# Mutational analysis of a minibinder against ribosomal protein uL10

The target is large ribosomal subunit protein uL10.

Target sequence: MPSEKILKEKEAFVASLREKMEGSVAGVIVDYKGINVADDTKLRKELREAGVEYFVVKNTMLRLAVKETGLAGLAEVLKGSTALAVSKEDPTAAARILNKFAEASKGKFSLKSGYMEGKVLDEAELTAIAKLPDYKGMLSMFAGALTSTLSGLAVAMQAYVDKQEEPAA

Starting binder sequence: SEEILIIIRLVVEEKLMRIIRRRMEERRRRGGRSERDRRLNRLAQVILDVLRGLAREKRRIIEKNPDMMIQYRILKMILQ

Computed backbone of the complex, before any changes:
Amino acid sequence: MPSEKILKEKEAFVASLREKMEGSVAGVIVDYKGINVADDTKLRKELREAGVEYFVVKNTMLRLAVKETGLAGLAEVLKGSTALAVSKEDPTAAARILNKFAEASKGKFSLKSGYMEGKVLDEAELTAIAKLPDYKGMLSMFAGALTSTLSGLAVAMQAYVDKQEEPAA
Amino acid sequence: SEEILIIIRLVVEEKLMRIIRRRMEERRRRGGRSERDRRLNRLAQVILDVLRGLAREKRRIIEKNPDMMIQYRILKMILQ
Repeated sequence: MPSEKILKEKEAFVASLREKMEGSVAGVIVDYKGINVADDTKLRKELREAGVEYFVVKNTMLRLAVKETGLAGLAEVLKGSTALAVSKEDPTAAARILNKFAEASKGKFSLKSGYMEGKVLDEAELTAIAKLPDYKGMLSMFAGALTSTLSGLAVAMQAYVDKQEEPAA
Repeated sequence: SEEILIIIRLVVEEKLMRIIRRRMEERRRRGGRSERDRRLNRLAQVILDVLRGLAREKRRIIEKNPDMMIQYRILKMILQ
């Protein structure tokens, strides 16, 4: 049996992990066993530059961290060599970067599950998220869509007014 | 990507409709007896009908494509 000090250290780690996950907007769980050292170094650099924290974690600790929370469904994939990526601000960066490396690895490095805004996501949902533009691109597209919508509305409103005035042919 | 643009346009249209409905309800709660308030609500209803038509077309496209439906759900979560 571990000492009381070691048990308290594990409990503190689990609490810290839970707080980190709750404070994040998104996270991704990967099987990292197939990645070589050079690719792992490159992956960690890209994730760090995108503000994504990435670390190897014991399945038992992660399982405890999600127990009795809205993320309990993540426990189903906690087998084998597990790493967790968490993002505090950008909800799509982790999935996008990790999916890029998973595709380049030809299946040796794989995404297993994730979460966003407290909801568990499966592989299909992660793949769909990975195809979204980055947050800056989404805001740019949103601004463009707003302008487009206002222009279309102006056209429709003019047609509505013109129909009420029905000019002679 | 054209698919992402369709989804974002739908999200925009839905947000605008919510804002307009809220303003119409506020005007009704103030009694809504002034001619100005009634005229503004009639205009707001025309705008809602146009937006509803635009949104209906995009919903039809998105609902037929499971990947777009997932992306739509995620974007609403992000942009709410």

All structures and binding effects described here are computed predictions, and none comes from a measurement.

## 1. V12E

The binder bearing V12E is predicted to stick to the target less well than the starting design. V12, in binder helix 1, rests against target F142, A145, L146 and T149, whereas the mutant cannot be placed on the target with confidence. This largely nonpolar patch probably cannot compensate a carboxylate for the water it must shed. The starting design remains the current lead.

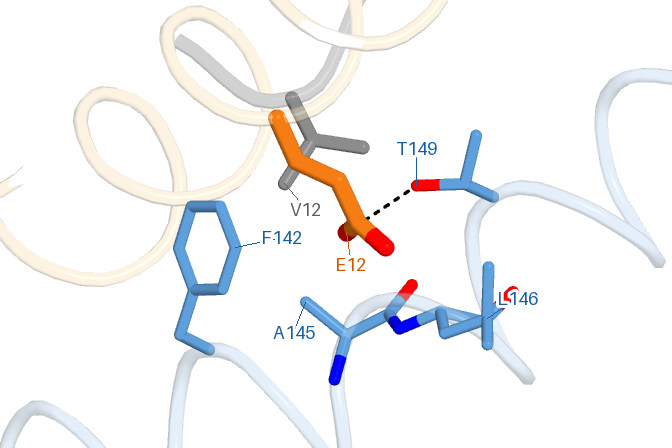
V12E beside target F142, A145, L146 and T149, with the old side chain in gray, the new one in orange and target residues in blue. These views use one predicted model apiece and draw its polar contacts as dashes; only those that persist from model to model count as bonds in the text.

## 2. L79F

With L79F in place, the target is predicted to be engaged better than by the current lead. Leucine at this position in binder helix 3 touches only target F142, while phenylalanine also reaches Y135 and M138. The larger ring likely fills this aromatic, hydrophobic site more completely, outweighing the loss of binder Q71's packing and hydrogen bond with target A128. This mutant becomes the current lead.

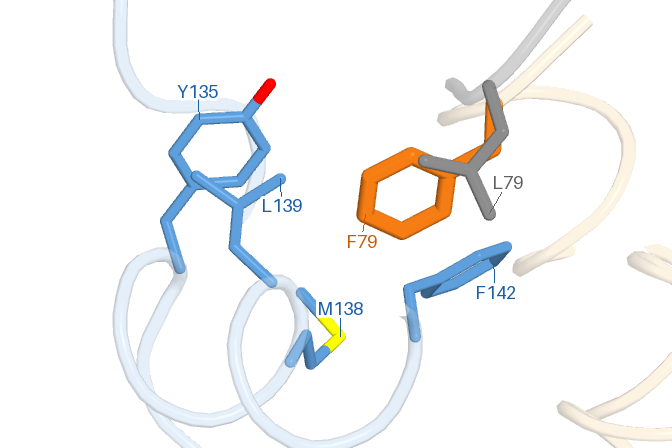
L79F with target Y135, M138, L139 and F142.

## 3. L5M

With L5M, the binder is expected to bind about as tightly as the current lead. Either side chain lies against target M141 from binder helix 1, which suggests that the two similarly sized nonpolar residues do the same job. Binder Q71 regains contact with target A128 without evident benefit, and L5 is retained.

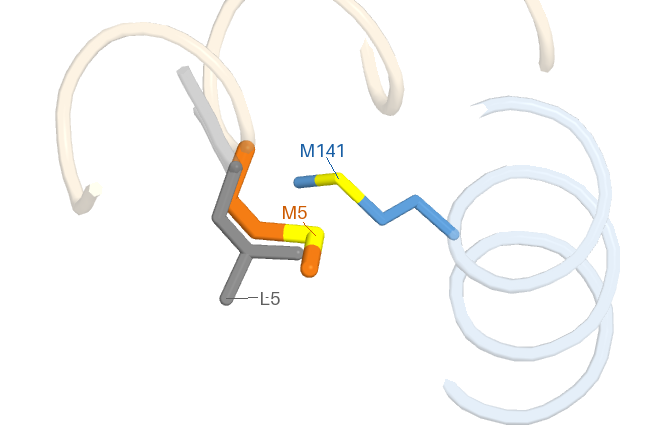
L5M with target M141.

## 4. M77L

The binder bearing M77L is predicted to hold the target about as well as the current lead. M77, in binder helix 3, only grazes target M116, E117, K119 and L121. Leucine settles more firmly against M116, E117 and K119, but close packing at this partly charged patch appears to add little. The mutation is not carried forward.

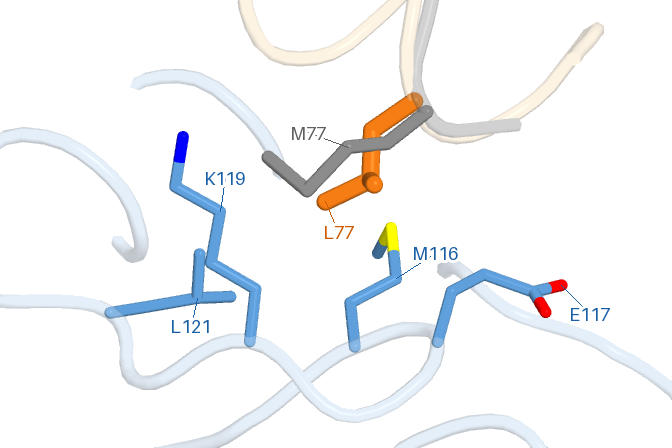
M77L with target M116, E117, K119 and L121.

## 5. F79H

With F79H in place, predicted engagement of the target is far worse than for the current lead. Binder F79 sits among target Y135, M138 and F142, but the histidine mutant has no reliably modelled binding position. Histidine is smaller and much more polar, so the site seems to require hydrophobic surface and not merely a ring. F79 stays.

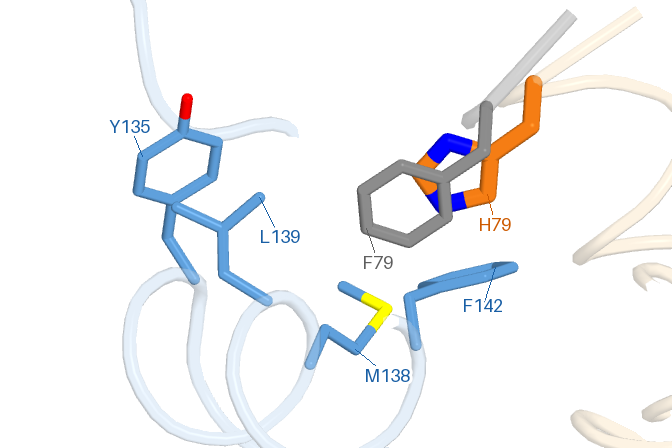
F79H with target Y135, M138, L139 and F142.

## 6. I4T

With I4T, the binder is expected to bind less tightly than the current lead. I4, near the start of binder helix 1, spans target loop residues L132 and P133 and helical M141. Threonine keeps only M141, probably because it offers less nonpolar surface. A new contact between binder I70 and target A124 does not make up the difference, and I4 is kept.

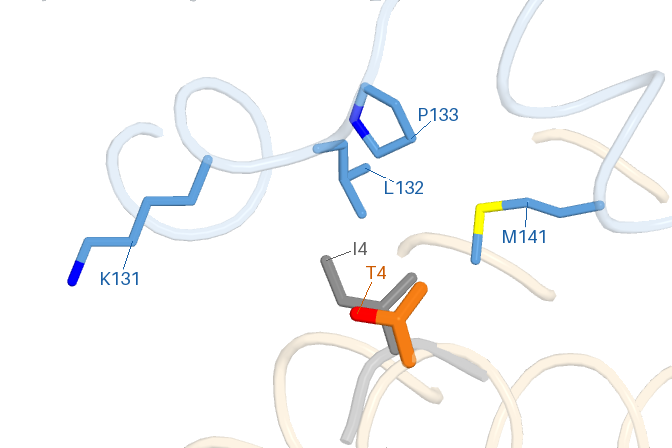
I4T with target K131, L132, P133 and M141.

## 7. F79I

The binder bearing F79I is predicted to stick less well than the current lead. Like the original leucine, isoleucine touches target F142 but misses Y135 and M138. Binder V12 and L16 also lose target L146, while binder Q71 regains target A128. Together, the variants at position 79 suggest that both reach and hydrophobicity matter, and phenylalanine remains in place.

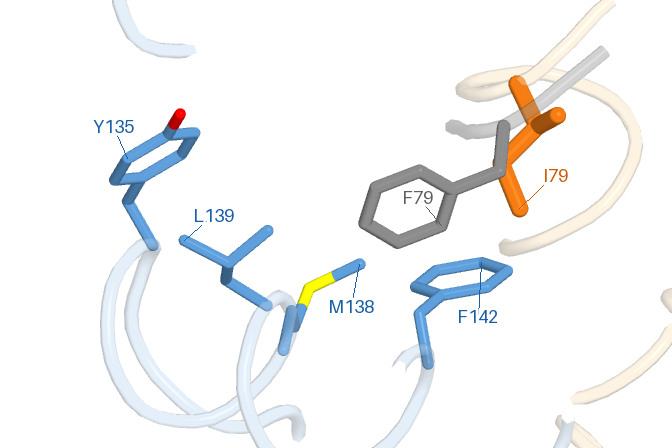
F79I with target Y135, M138, L139 and F142.

## 8. L75I

With L75I in place, the target is predicted to be engaged better than by the current lead. Both isomers meet target L132 from binder helix 3, and the only addition lies elsewhere, between binder I70 and target A124. That contact also appears in the I4T mutant, so the contacts do not clearly explain the gain. The current lead is now L75I/L79F.

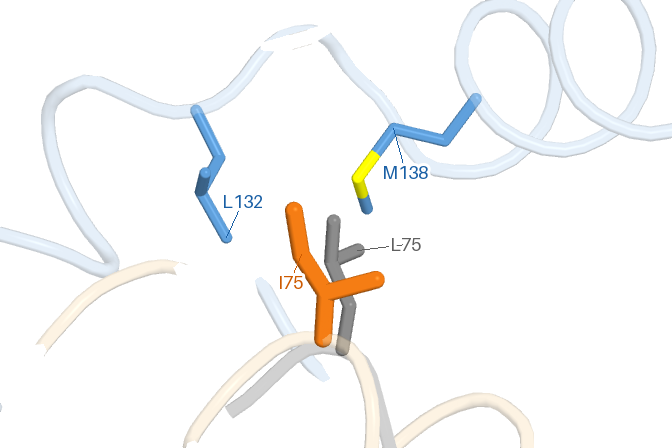
L75I with target L132 and M138.

## 9. I75E

With I75E, the binder is expected to bind far less tightly than the current lead. Binder I75 lies against target L132, whereas glutamate leaves the arrangement of the complex uncertain. As at binder position 12, the likely cost is that of burying a charge against a hydrophobic surface. I75 is retained.

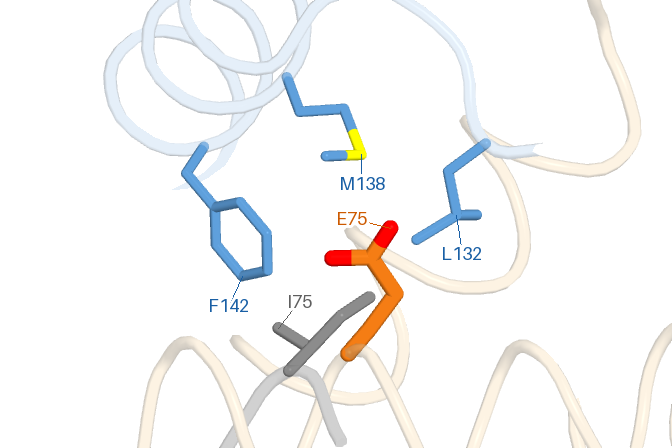
I75E with target L132, M138 and F142.

## 10. I8E

The binder bearing I8E is predicted to hold the target far less well than the current lead. Glutamate in binder helix 1 preserves the isoleucine's contacts with target M141 and F142 and adds a hydrogen bond to the F142 backbone. Elsewhere, binder V12 gains target T149, but binder L16 and F79 lose target L146 and Y135, respectively. The hydrogen bond probably cannot repay the cost of placing an acidic group among nonpolar side chains. I8 stays.

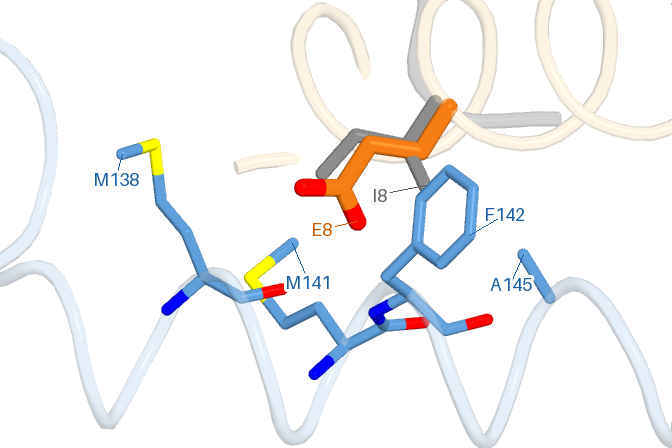
I8E with target M138, M141, F142 and A145.

## 11. R42M

With R42M in place, predicted engagement of the target is about the same as for the current lead. Neither side chain makes a persistent target contact from this position in binder helix 2. Binder I47 and I70 lose target M157 and A124, respectively, at no apparent cost. The mutation is not adopted.

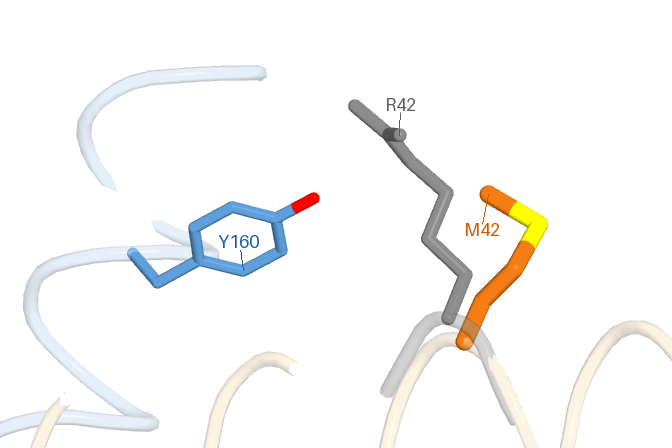
R42M with target Y160.

## 12. R42E

With R42E, the binder is expected to bind about as tightly as the current lead. Glutamate, like arginine, forms no lasting contact with the target. Positive, neutral and negative residues thus fare alike at binder position 42, consistent with a location outside the interface. The current lead is unchanged.

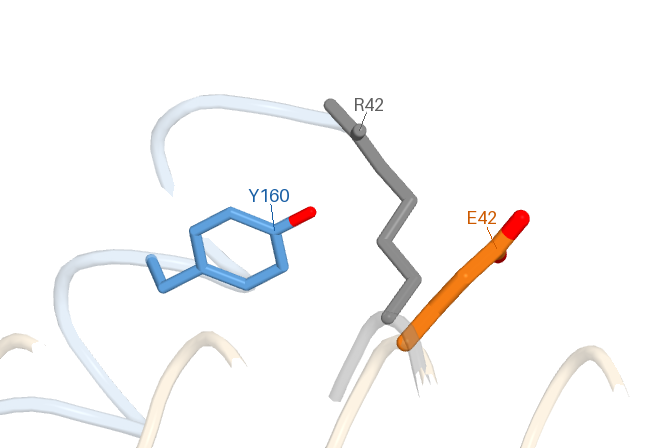
R42E with target Y160.

## 13. L51Y

The binder bearing L51Y is predicted to stick less well than the current lead. L51, in binder helix 2, rests on target L153. Tyrosine instead meets target G152 and hydrogen-bonds to the backbone of T149.

Binder L16, I47 and V50 lose target L146, M157 and L153, respectively, while binder I8, L43 and Q71 gain target M138, Y160 and A128. The bulky ring appears to disturb hydrophobic packing along the target helix by more than the new contacts restore. L51 is kept.

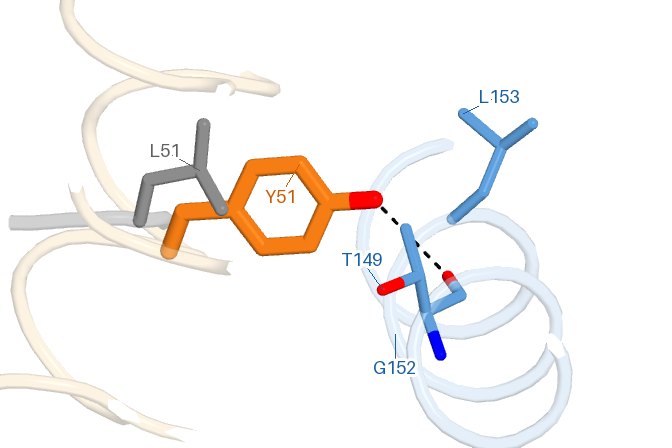
L51Y with target T149, G152 and L153.

## 14. I78W

With I78W in place, the target is predicted to be engaged far less well than by the current lead. I78, in binder helix 3, fits between target P91, M116 and Y135. Tryptophan keeps P91 but exchanges the others for T92 and M138.

The changes spread: binder L16, I70 and I74 lose target L146, A124 and E125, respectively. Binder I4 gains target L132, and target A128 acquires a contact with binder D67 and a backbone hydrogen bond with binder Q71. The indole is probably too large for the site and shifts the binder. I78 is retained.

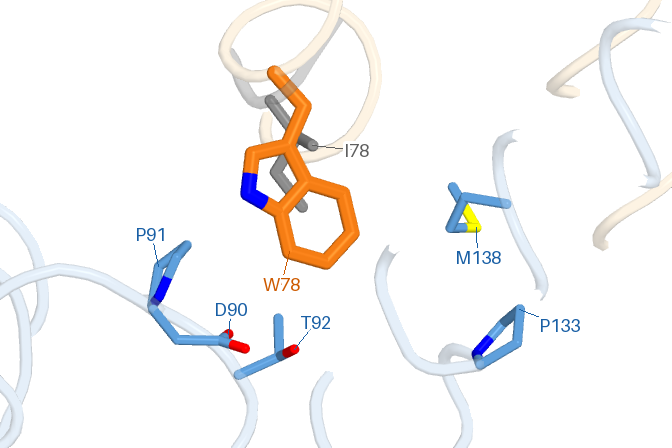
I78W with target D90, P91, T92, P133 and M138, with the previous binder superimposed on the new pose.

## 15. I47A

With I47A, the binder is expected to bind more tightly than the current lead. I47, in binder helix 2, contacts target L153 and M157, and alanine keeps only L153. Binder V50 also loses target A156, but binder I8, L16 and L43 gain target M138, L150 and Y160, respectively. The smaller side chain may let the surrounding helices seat more closely. This mutant becomes the current lead.

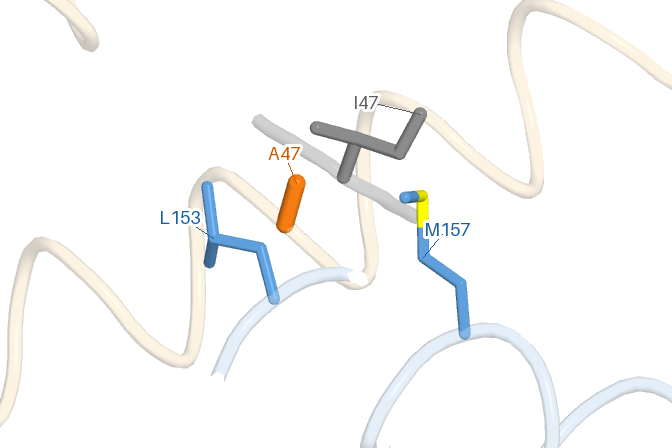
I47A with target L153 and M157.

## 16. L16Y

The binder bearing L16Y is predicted to hold the target about as well as the current lead. L16, in binder helix 1, contacts target L146, T149 and L150. Tyrosine gives up L150 and adds a hydrogen bond to the L146 backbone. Binder Q71 gains target L132 while binder A47 loses target L153, and these exchanges seem to cancel. The mutation is not carried forward.

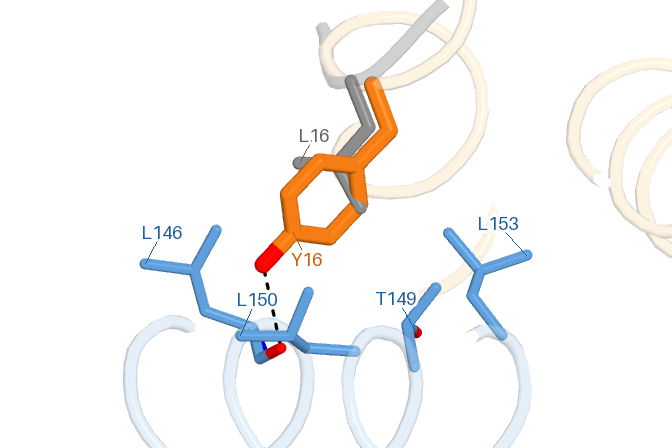
L16Y with target L146, T149, L150 and L153.

## Final design and interface requirements

The best design is I47A/L75I/L79F. It is predicted to bind far better than the starting design, and its interface is modelled with confidence.

Final binder sequence: SEEILIIIRLVVEEKLMRIIRRRMEERRRRGGRSERDRRLNRLAQVALDVLRGLAREKRRIIEKNPDMMIQYRIIKMIFQ

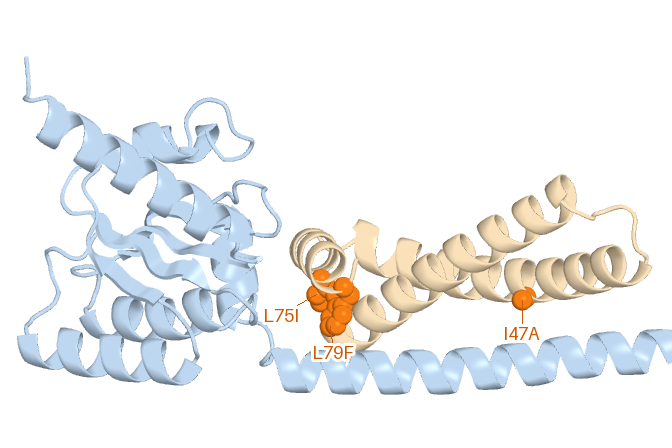
The final complex, with the target in pale blue, the binder in pale orange and side chains that differ from the start as orange spheres.

The predictions favor a closely fitted hydrophobic face spread across all three binder helices. In helix 1, nonpolar I4, I8, V12 and L16 cover target P133 and the helical surface from M138 to L150. In helix 2, L43, V46, A47, V50 and L51 cover target L153, M157 and Y160, with a small residue preferred at position 47 and leucine preferred to tyrosine at 51. In helix 3, isoleucine suits position 75, against target L132 and M138, and position 78, against target P91, M116 and Y135. Binder position 79 does best with a hydrophobic aromatic ring, which reaches target Y135, M138, L139 and F142.

The predictions disfavor glutamate at binder positions 8, 12 and 75, smaller and more polar residues at 4 and 79, and bulky rings at 51 and 78. An added hydrogen bond is not a dependable substitute for nonpolar fit. Binder positions 5, 16, 42 and 77 tolerate the mutations tried, without a predicted gain in binding.